The starting design is a 64-residue minibinder that lays two helices against its target, ketimine reductase mu-crystallin from Ixodidae (the sequence shown may be one domain of the protein).

Target sequence: MLPYPYLSADVVRRCLQSNIRELVRTLEEGLRRFSLGPQGGIVQPVRNTIALQNQNGLLLSMSAHSIDDGILTTKVVTYLPGNKPPLPTIQGNLLLFDAHTGSLKCMMDAVEMTAYRTAAASAVATKYLATENPKILAVFGSGTQAKSHIVVLSTMFDFQDIRIWNHREESALSLVGELMTSHEIRTRFVATAAEAARDADVIVTATSSPKPVLQADWLKEGAHVNAVGAPRLDWQELSSDLMLKSVVYVDSVEGAMSESGDIVQSGARIYAEIGEVVLGTKENRRNETTVFKSLGMAIEDALAAELVYRHAVTERK

Starting binder sequence: MERFAFLGLDPDDDTEDARKLRAALKGAATLQEKGNLTDEEERALRRIFARFGLSQAEIDRIFE

Computed backbone of the complex, before any changes:
């Protein structure tokens, strides 16, 4: 029996970067199937967490079975805030199984994959909820999620002005330079959060702020927000006013109500899962201010991992 | 947060769990004030409250 391949972070990242349109289309179908409920053929148990009390950290596992595709995965992530360079505080790996035999097909790095599948879900939401032909993108944050969103969204849409704001200016400037040199994507730093949001068609919030960085007054009518941060009940990235006056979409109602401080603290009502919009059972209320609150789902990991496996292992050139 | 005074929570408790519980109580109050709390919203909030150690009787009283 041959050993299974391990796919490094660089292999996974390059594979996803080269196949963004396919990734977005694959996640669109996955989000649709998720919102069908049992008929969608997805089994996705509640994620499991182990507290690492001595390290003030955690181990998280997220598993999914896409029944008709035969895709079976578990992603395991560790968070160890006491780690010092060169050890990252977050590490992740995914196991991909053949669902018919139980055999391990592949193991791969999950950090870049998580970033790209999250951005792909935001691209699905943007496709349905933003104004047609959006021109101005504003990105709040300068980390891995901010970068993945700029790469994915600039592939899927023809933005003419891509603005980056971060509370630490140097980090935003570093990202601007990296996007030009590594991706040939022109962006610009903006000095204030309000300036970044002004007249934007699409906004991404991907910060680690525990308190709001985006206010209702800053948005034009019909703006679309992809809200990626504040994955804790005690954090908010968007002001309560903004949440309460927006049409709120989520990836999963259960996940959002369990984990989203933006939703739970504000008391904003969830209008729909984005998969219901893809199904056509809920409206894509584009003319109103819309928020897509993304918590992430194991089925997104499963579909992204299968795409990487197919391109990097079975379709090798 | 007078409506939740019966819980006897320490407002100065700055532990992560205490902050999360207060966040959920704030959201519950907002949803209840708006009316038409859905069964799904109530079930999700009940799971949050149980996770942070409220008794079934305390949780039932939140939703009276």
């Amino acid at each position: 029996m041959l050993p299974y391949p391990y796919l490094s972070a660089d292999v996974v990242r390059r594979c996803l970067q080269s196949n963004i349109r396919e990734l977005v289309r694959t996640l669109e179908e996955g989000l649709r199937r998720f919102s069908l409920g049992p008929q969608g053929g997805i089994v996705q148990p509640v994620r499991n967490t182990i507290a690492l009390q001595n390290q003030n950290g955690l181990l998280l596992s997220m598993s999914a079975h896409s029944i008709d595709d035969g895709i079976l995965t578990t992603k395991v992530v560790t968070y160890l805030p006491g780690n010092k360079p060169p050890l990252p505080t977050i590490q992740g790996n995914l196991l991909l199984f053949d669902a018919h035999t139980g055999s391990l097909k592949c193991m791969m790095d999950a950090v870049e994959m998580t970033a790209y599948r999250t951005a792909a879900a935001s691209a699905v939401a943007t496709k349905y909820l933003a104004t047609e032909n959006p021109k101005i993108l504003a990105v709040f944050g300068s980390g891995t999620q901010a970068k993945s969103h700029i790469v994915v969204l600039s592939t899927m849409f023809d933005f003419q002005d891509i603005r980056i704001w971060n509370h630490r200016e140097e980090s935003a400037l570093s990202l601007v330079g990296e996007l030009m040199t590594s991706h040939e994507i022109r962006t610009r730093f903006v000095a204030t959060a309000a300036e970044a949001a002004r007249d934007a068609d699409v906004i991404v919030t991907a910060t680690s702020s525990p308190k709001p960085v985006l206010q209702a007054d800053w948005l034009k009518e019909g703006a679309h927000v992809n809200a990626v941060g504040a994955p804790r009940l005690d954090w908010q990235e968007l002001s309560s006013d903004l949440m309460l006056k927006s049409v709120v979409y989520v990836d999963s109602v259960e996940g959002a109500m369990s984990e989203s401080g933006d939703i739970v603290q504000s008391g904003a009502r969830i209008y729909a899962e984005i998969g219901e919009v893809v199904l056509g059972t809920k409206e894509n209320r584009r003319n109103e201010t819309t928020v897509f609150k993304s918590l992430g789902m194991a089925i997104e990991d499963a579909l992204a991992a299968e795409l990487v496996y197919r391109h990097a292992v079975t379709e090798r050139k | 947060m007078e409506r939740f005074a019966f819980l006897g929570l320490d407002p100065d408790d700055d532990t992560e769990d205490a902050r999360k519980l207060r966040a959920a109580l704030k959201g519950a109050a907002t949803l209840q004030e708006k009316g038409n709390l859905t069964d799904e919203e109530e079930r999700a909030l009940r799971r949050i409250f149980a996770r942070f150690g409220l008794s079934q009787a305390e949780i039932d009283r939140i939703f009276e």

Every structure and every statement about binding here comes from computation, not from experiment.

Early in binder helix 1, Glu16 and Arg19 form salt bridges with target Arg232 and Asp234, respectively, and binder Lys20 rests against target Leu233 and Asp234. Further along, binder Ala23 meets target Gln265, while binder Thr30, Leu31 and Lys34 gather around target Gly267, which lies in a loop.

On binder helix 2, Glu40 touches target Val253, Glu41 pairs with target Arg269, and Ala44 sits against target Met257. Binder Ile48 and Phe52 contact target Leu233, and binder Arg51 hydrogen-bonds to the backbone of target Ser258. Each trial is made from, and compared with, the best design so far, called the parent sequence.

## Trial 1: E16D/G27A

Both substitutions lie in binder helix 1, where Glu16 pairs with target Arg232 and Gly27 grazes target Val264, Gln265 and Gly267. The variant is predicted to bind much more weakly, and it has no reliable placement on the target. The shorter aspartate may fall short of the arginine, or the added methyl group may crowd a close approach, but the two effects cannot be separated.

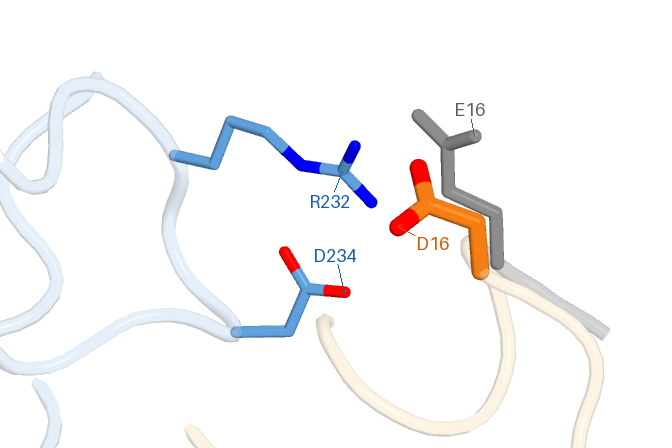
E16D laid onto the parent's pose near target Arg232 and Asp234, with the old side chain gray, the new one orange and target residues blue. In every panel, a dashed line is a polar contact in that particular model; only those that persist from model to model count as bonds in the text.

## Trial 2: L31N

Binder Leu31, in helix 1, lies against target Gly267. With asparagine in its place, predicted binding is much weaker, and the complex is too uncertain to read contacts from. Glycine leaves its backbone open for a neighboring side chain to cover, and a polar amide, which is costly to remove from water, is probably a poorer cover than leucine.

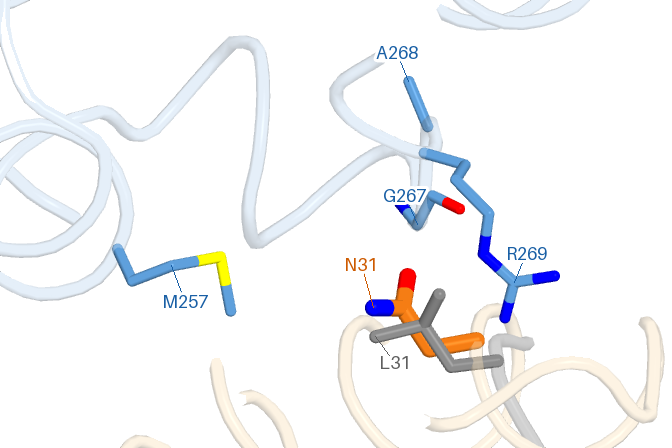
L31N superimposed on the parent's pose, with target Met257, Gly267, Ala268 and Arg269.

## Trial 3: L31F

The same leucine over target Gly267 now becomes phenylalanine. This variant is predicted to bind about as tightly as the parent sequence, which keeps Leu31.

The ring retains the Gly267 contact and reaches target Met257 and Val264. Other contacts appear, including a salt bridge from binder Arg47 to target Glu254, but binder Lys34 and Arg51 lose their hydrogen bonds to the target backbone, and binder Phe52 leaves target Leu233. Gains and losses plausibly cancel. Together, the two variants suggest that hydrophobic character matters more than exact shape at position 31.

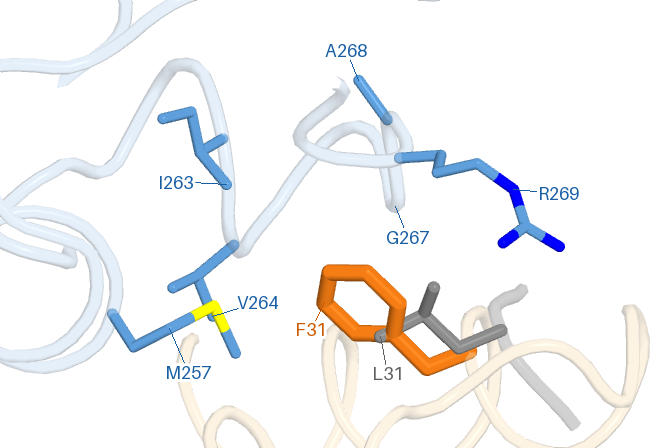
L31F among target Met257, Ile263, Val264, Gly267, Ala268 and Arg269.

## Trial 4: A23Q/R51T

Ala23 in binder helix 1 touches target Gln265, and Arg51 in binder helix 2 hydrogen-bonds to the backbone of target Ser258. Changing both gives a design predicted to bind much more weakly, with no dependable bound arrangement. Threonine is probably too short for that hydrogen bond, and glutamine may bring a polar group where it finds no partner. Either could be responsible.

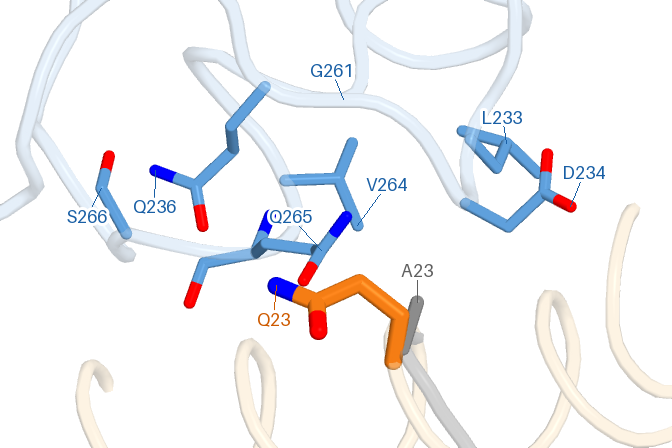
A23Q laid onto the parent's pose, near target residues including Leu233, Asp234, Val264 and Gln265.

## Trial 5: R19K

Binder Arg19, in helix 1, forms a salt bridge with target Asp234 while lying close to the like charge of target Arg232. Lysine keeps the positive charge. The prediction is for much weaker binding, and the binder's position is left unresolved. Arginine's flat guanidinium group can engage a carboxylate in ways that lysine's amine cannot, so geometry may matter here as well as charge.

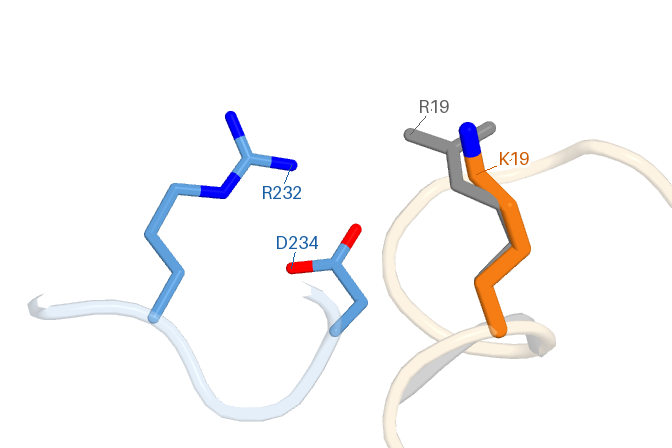
R19K overlaid on the parent's pose beside target Arg232 and Asp234.

## Trial 6: L37D

Leu37, in the loop between the binder's interface helices, makes only glancing contact with target Arg269. The aspartate variant is predicted to bind more weakly. An acid near an arginine might look attractive, but no trustworthy complex emerges to show such a pair. The leucine's faint contact does not explain the loss; perhaps it helps shape the binder's own loop.

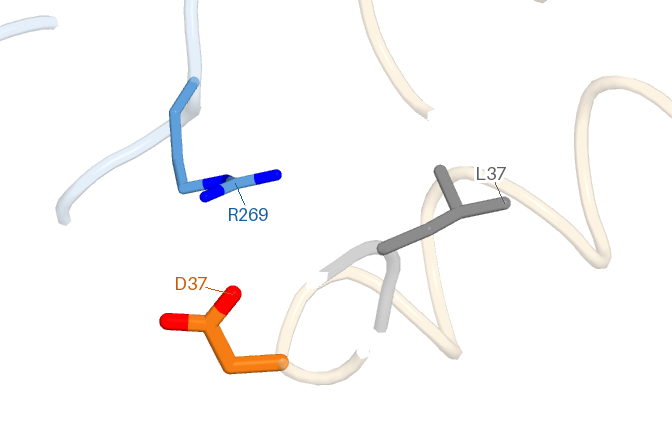
L37D placed on the parent's pose next to target Arg269.

## Trial 7: L45F

Binder Leu45, in helix 2, brushes target Met257 and Val264, and is replaced by the larger phenylalanine. The result is predicted to bind much more weakly, so the starting design remains the parent sequence. The new contacts cannot be assigned with confidence. One possibility is that the rigid ring does not fit between the binder's helices and the target, since a light contact need not mean spare room.

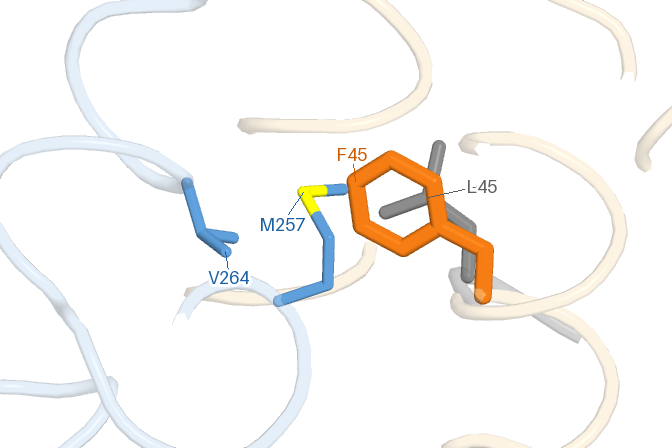
L45F with target Met257 and Val264.

## Trial 8: E41Q

Glu41 in binder helix 2 forms a salt bridge with target Arg269. Glutamine has nearly the same shape and no charge. The variant is predicted to bind much more tightly and becomes the parent sequence.

Gln41 lies against target Met257 and Ile270 and hydrogen-bonds to the backbone of target Ala268 and Ile270. An amide can both donate and accept hydrogen bonds, whereas a carboxylate only accepts, which probably explains why glutamine suits this stretch of backbone.

The whole binder also shifts. Its Ala23 now meets target Leu233, its Lys34 reaches target Leu244, and its Asn36 hydrogen-bonds to the backbone of target Gly267. The salt bridges of binder Glu16 and Arg19 disappear, so lessons from the earlier pose may not all transfer.

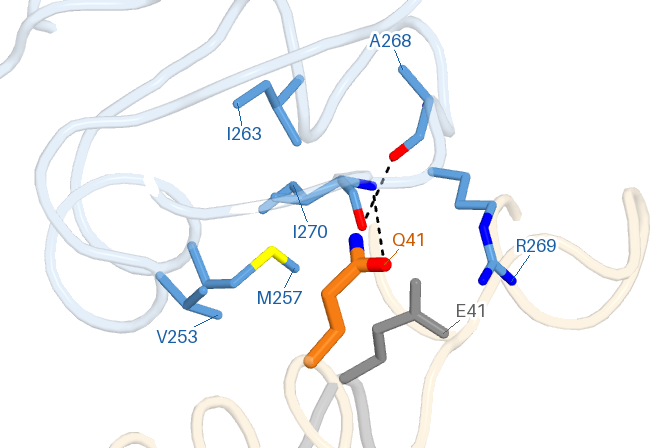
E41Q with target Val253, Met257, Ile263, Ala268, Arg269 and Ile270.

## Trial 9: E2R/K20R

Glu2, near the binder's amino terminus, has no lasting contact with the target, and Lys20 in helix 1 now only skims target Leu233. Predicted binding is essentially unchanged, and neither substitution is kept. Arg2 also finds no steady partner, while Arg20 hydrogen-bonds to the backbone of target Ser258. That bond may only repay the cost of immobilizing a long, well-hydrated side chain.

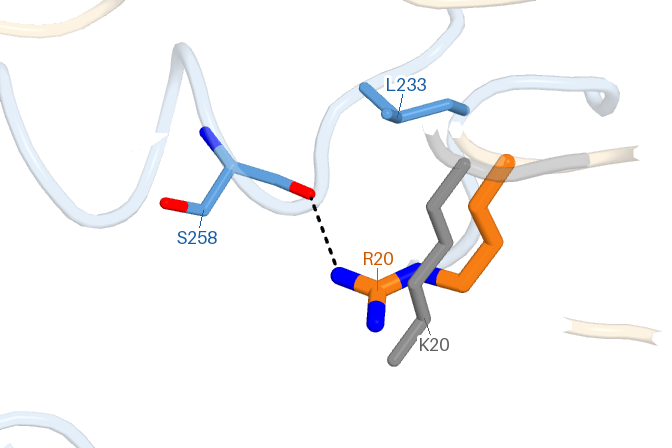
K20R with target Leu233 and Ser258.

## Trial 10: N36Y/A44K

Asn36, in the binder's connecting loop, hydrogen-bonds to the backbone of target Gly267 and leans on target Arg269. Binder Ala44, in helix 2, nestles against target Val253, Glu254 and Met257. The double variant is predicted to bind much more weakly and is set aside, without a credible docked structure. Tyrosine probably cannot reproduce asparagine's short-range hydrogen bond, and lysine may be too large for alanine's space, though this trial isolates neither effect.

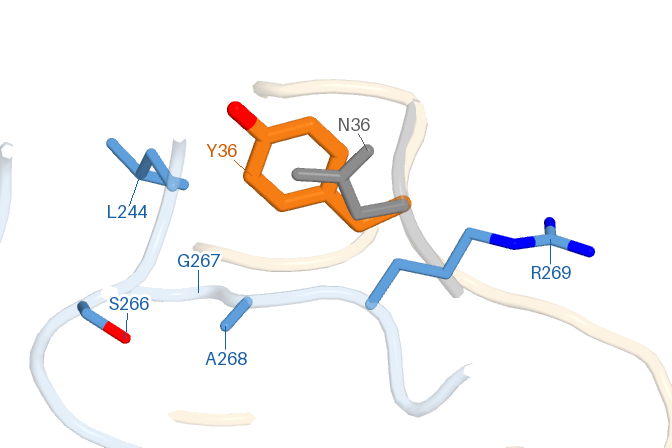
N36Y laid onto the parent's pose, with target Leu244, Ser266, Gly267, Ala268 and Arg269.

## Trial 11: A23I

In the current pose, Ala23 of binder helix 1 touches target Leu233. With isoleucine there, the design is predicted to bind more tightly, and A23I joins E41Q in the parent sequence.

Ile23 contacts both Leu233 and Asp234 of the target. Binder Lys20 also settles against Leu233, while binder Ala44 loses touch with target Glu254. The gain likely comes from burying more nonpolar surface around the target leucine. The earlier glutamine at position 23 is not a clean comparison, since it came with R51T and before the pose shifted.

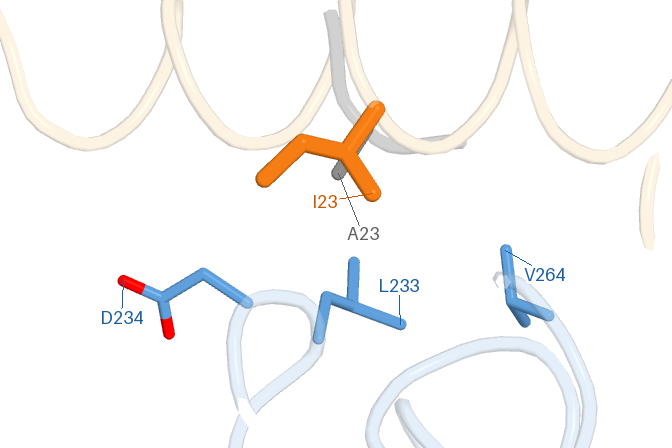
A23I with target Leu233, Asp234 and Val264.

## Trial 12: S55T

Binder Ser55 sits in a loop after helix 2 and has no persistent target contact. Threonine leaves predicted binding about the same, and the parent sequence keeps serine. Thr55 likewise stays off the interface, so its extra methyl group presumably has nothing to act on.

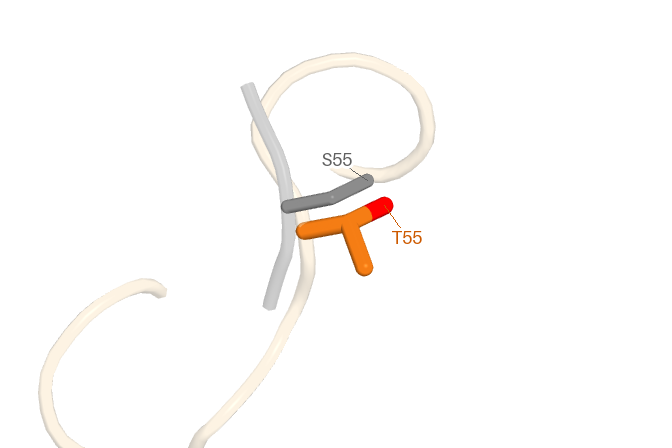
S55T, with no target residue near enough to be drawn.

## Trial 13: A24L/E40D

Ala24 in binder helix 1 makes no regular contact with the target, and Glu40 in binder helix 2 lies near the like charge of target Glu276. This variant is predicted to bind more tightly, and both substitutions are carried forward.

Leu24 reaches target Leu233 and Val264, Asp40 rests on target Val253, and binder Ala44 regains its contact with target Glu254. Leucine may fill a gap between hydrophobic target residues, and the shorter acid may ease charge repulsion. Because the changes arrive together, neither can take the credit alone.

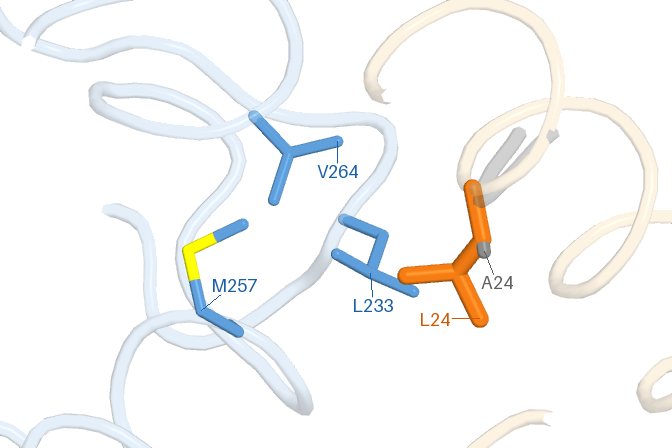
A24L with target Leu233, Met257 and Val264.

## Trial 14: A29Q/K34R

Both positions belong to binder helix 1, where Ala29 has no stable target contact and Lys34 lies against target Leu244. The variant is predicted to bind about as well as the parent sequence and is not adopted. Gln29 stays clear of the interface. Arg34 keeps the Leu244 contact, touches target Gly267 and hydrogen-bonds to the backbone of target Ser266. As with Arg20, the added bond brings no evident benefit, possibly because it replaces bonds to water.

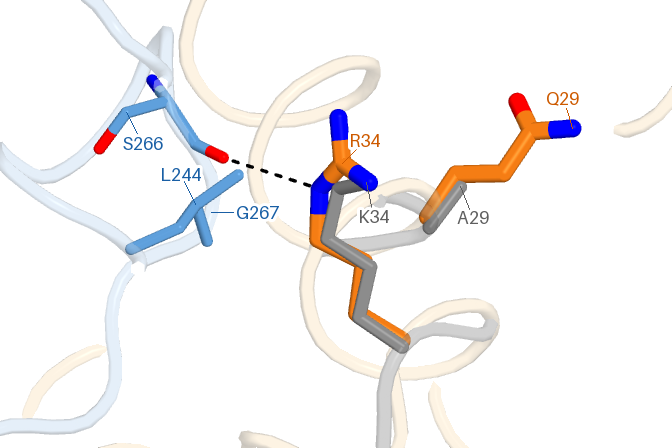
K34R and A29Q, with target Leu244, Ser266 and Gly267.

## Trial 15: D40A

Binder Asp40 contacts target Val253, and alanine removes its carboxylate. Predicted binding holds roughly level, so Asp40 stays. Ala40 still touches Val253, which suggests that the acid contributes little. Any benefit from E40D may therefore have come from removing glutamate rather than from adding aspartate.

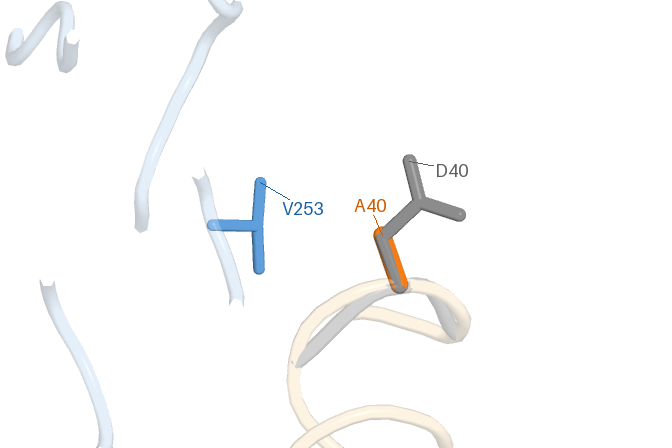
D40A beside target Val253.

## Trial 16: R47V

Arg47 in binder helix 2 forms a salt bridge with target Glu254. The valine variant is predicted to bind with about the same strength, and the parent sequence is retained. Val47 makes only marginal contact with Glu254. The lost bridge seems dispensable, perhaps because binder Arg51 also pairs with that glutamate in the parent sequence.

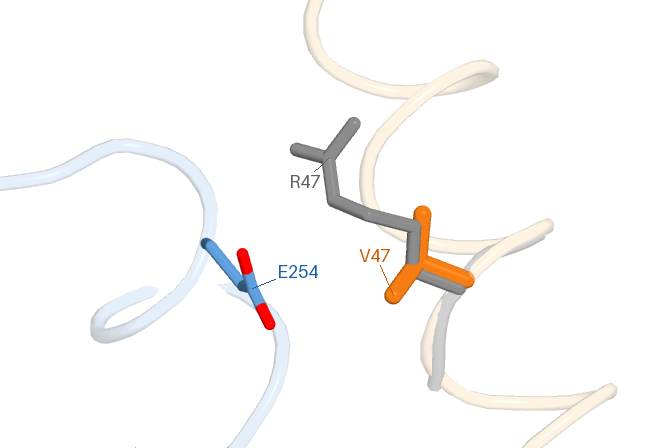
R47V beside target Glu254.

## The resulting design

The best design overall carries A23I/A24L/E40D/E41Q. It is predicted to bind much more tightly than the starting design, and its interface is modelled with confidence.

Final binder sequence: MERFAFLGLDPDDDTEDARKLRILLKGAATLQEKGNLTDDQERALRRIFARFGLSQAEIDRIFE

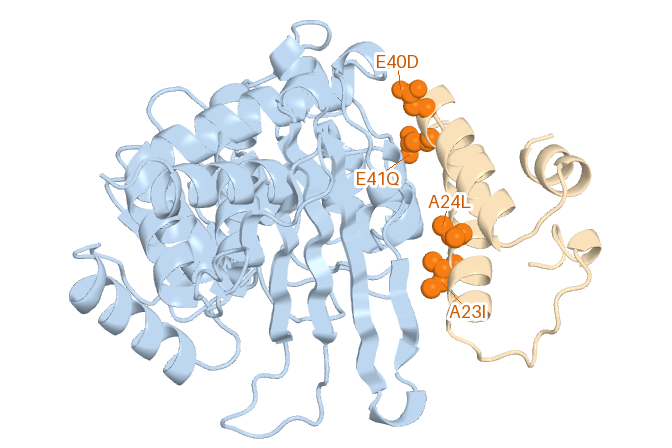
The whole final complex, with the target pale blue, the binder pale orange and the side chains of A23I/A24L/E40D/E41Q as orange spheres.

## What this target wants

The predictions favor, most clearly, a neutral amide at binder position 41, where glutamine hydrogen-bonds to the backbone of target Ala268 and Ile270 and lies against target Met257. The binder's connecting loop supports this region, with Asn36 bonding to target Gly267, and Gly35 and Thr38 engaging target Arg269.

They also favor hydrophobic side chains along binder helix 1: isoleucine at 23 against target Leu233, and leucine or phenylalanine at 31 over target Gly267. Leucine at 24, spanning target Leu233 and Val264, fits this pattern, although it is tested only alongside E40D. On helix 2, the favored design keeps Ala44, Leu45 and Ile48 around target Met257. Binder position 40 accepts aspartate or alanine, and 47 accepts arginine or valine, while arginines at 20 and 34 show no advantage in the pairs tried.

In the starting background, the predictions argue against asparagine at 31, aspartate at 37, phenylalanine at 45 and lysine at 19. The pairs E16D/G27A, A23Q/R51T and N36Y/A44K are also disfavored, with the blame within each unresolved. Overall, they reward a snug nonpolar fit and well-matched hydrogen bonds to the target's loop backbone more consistently than additional salt bridges.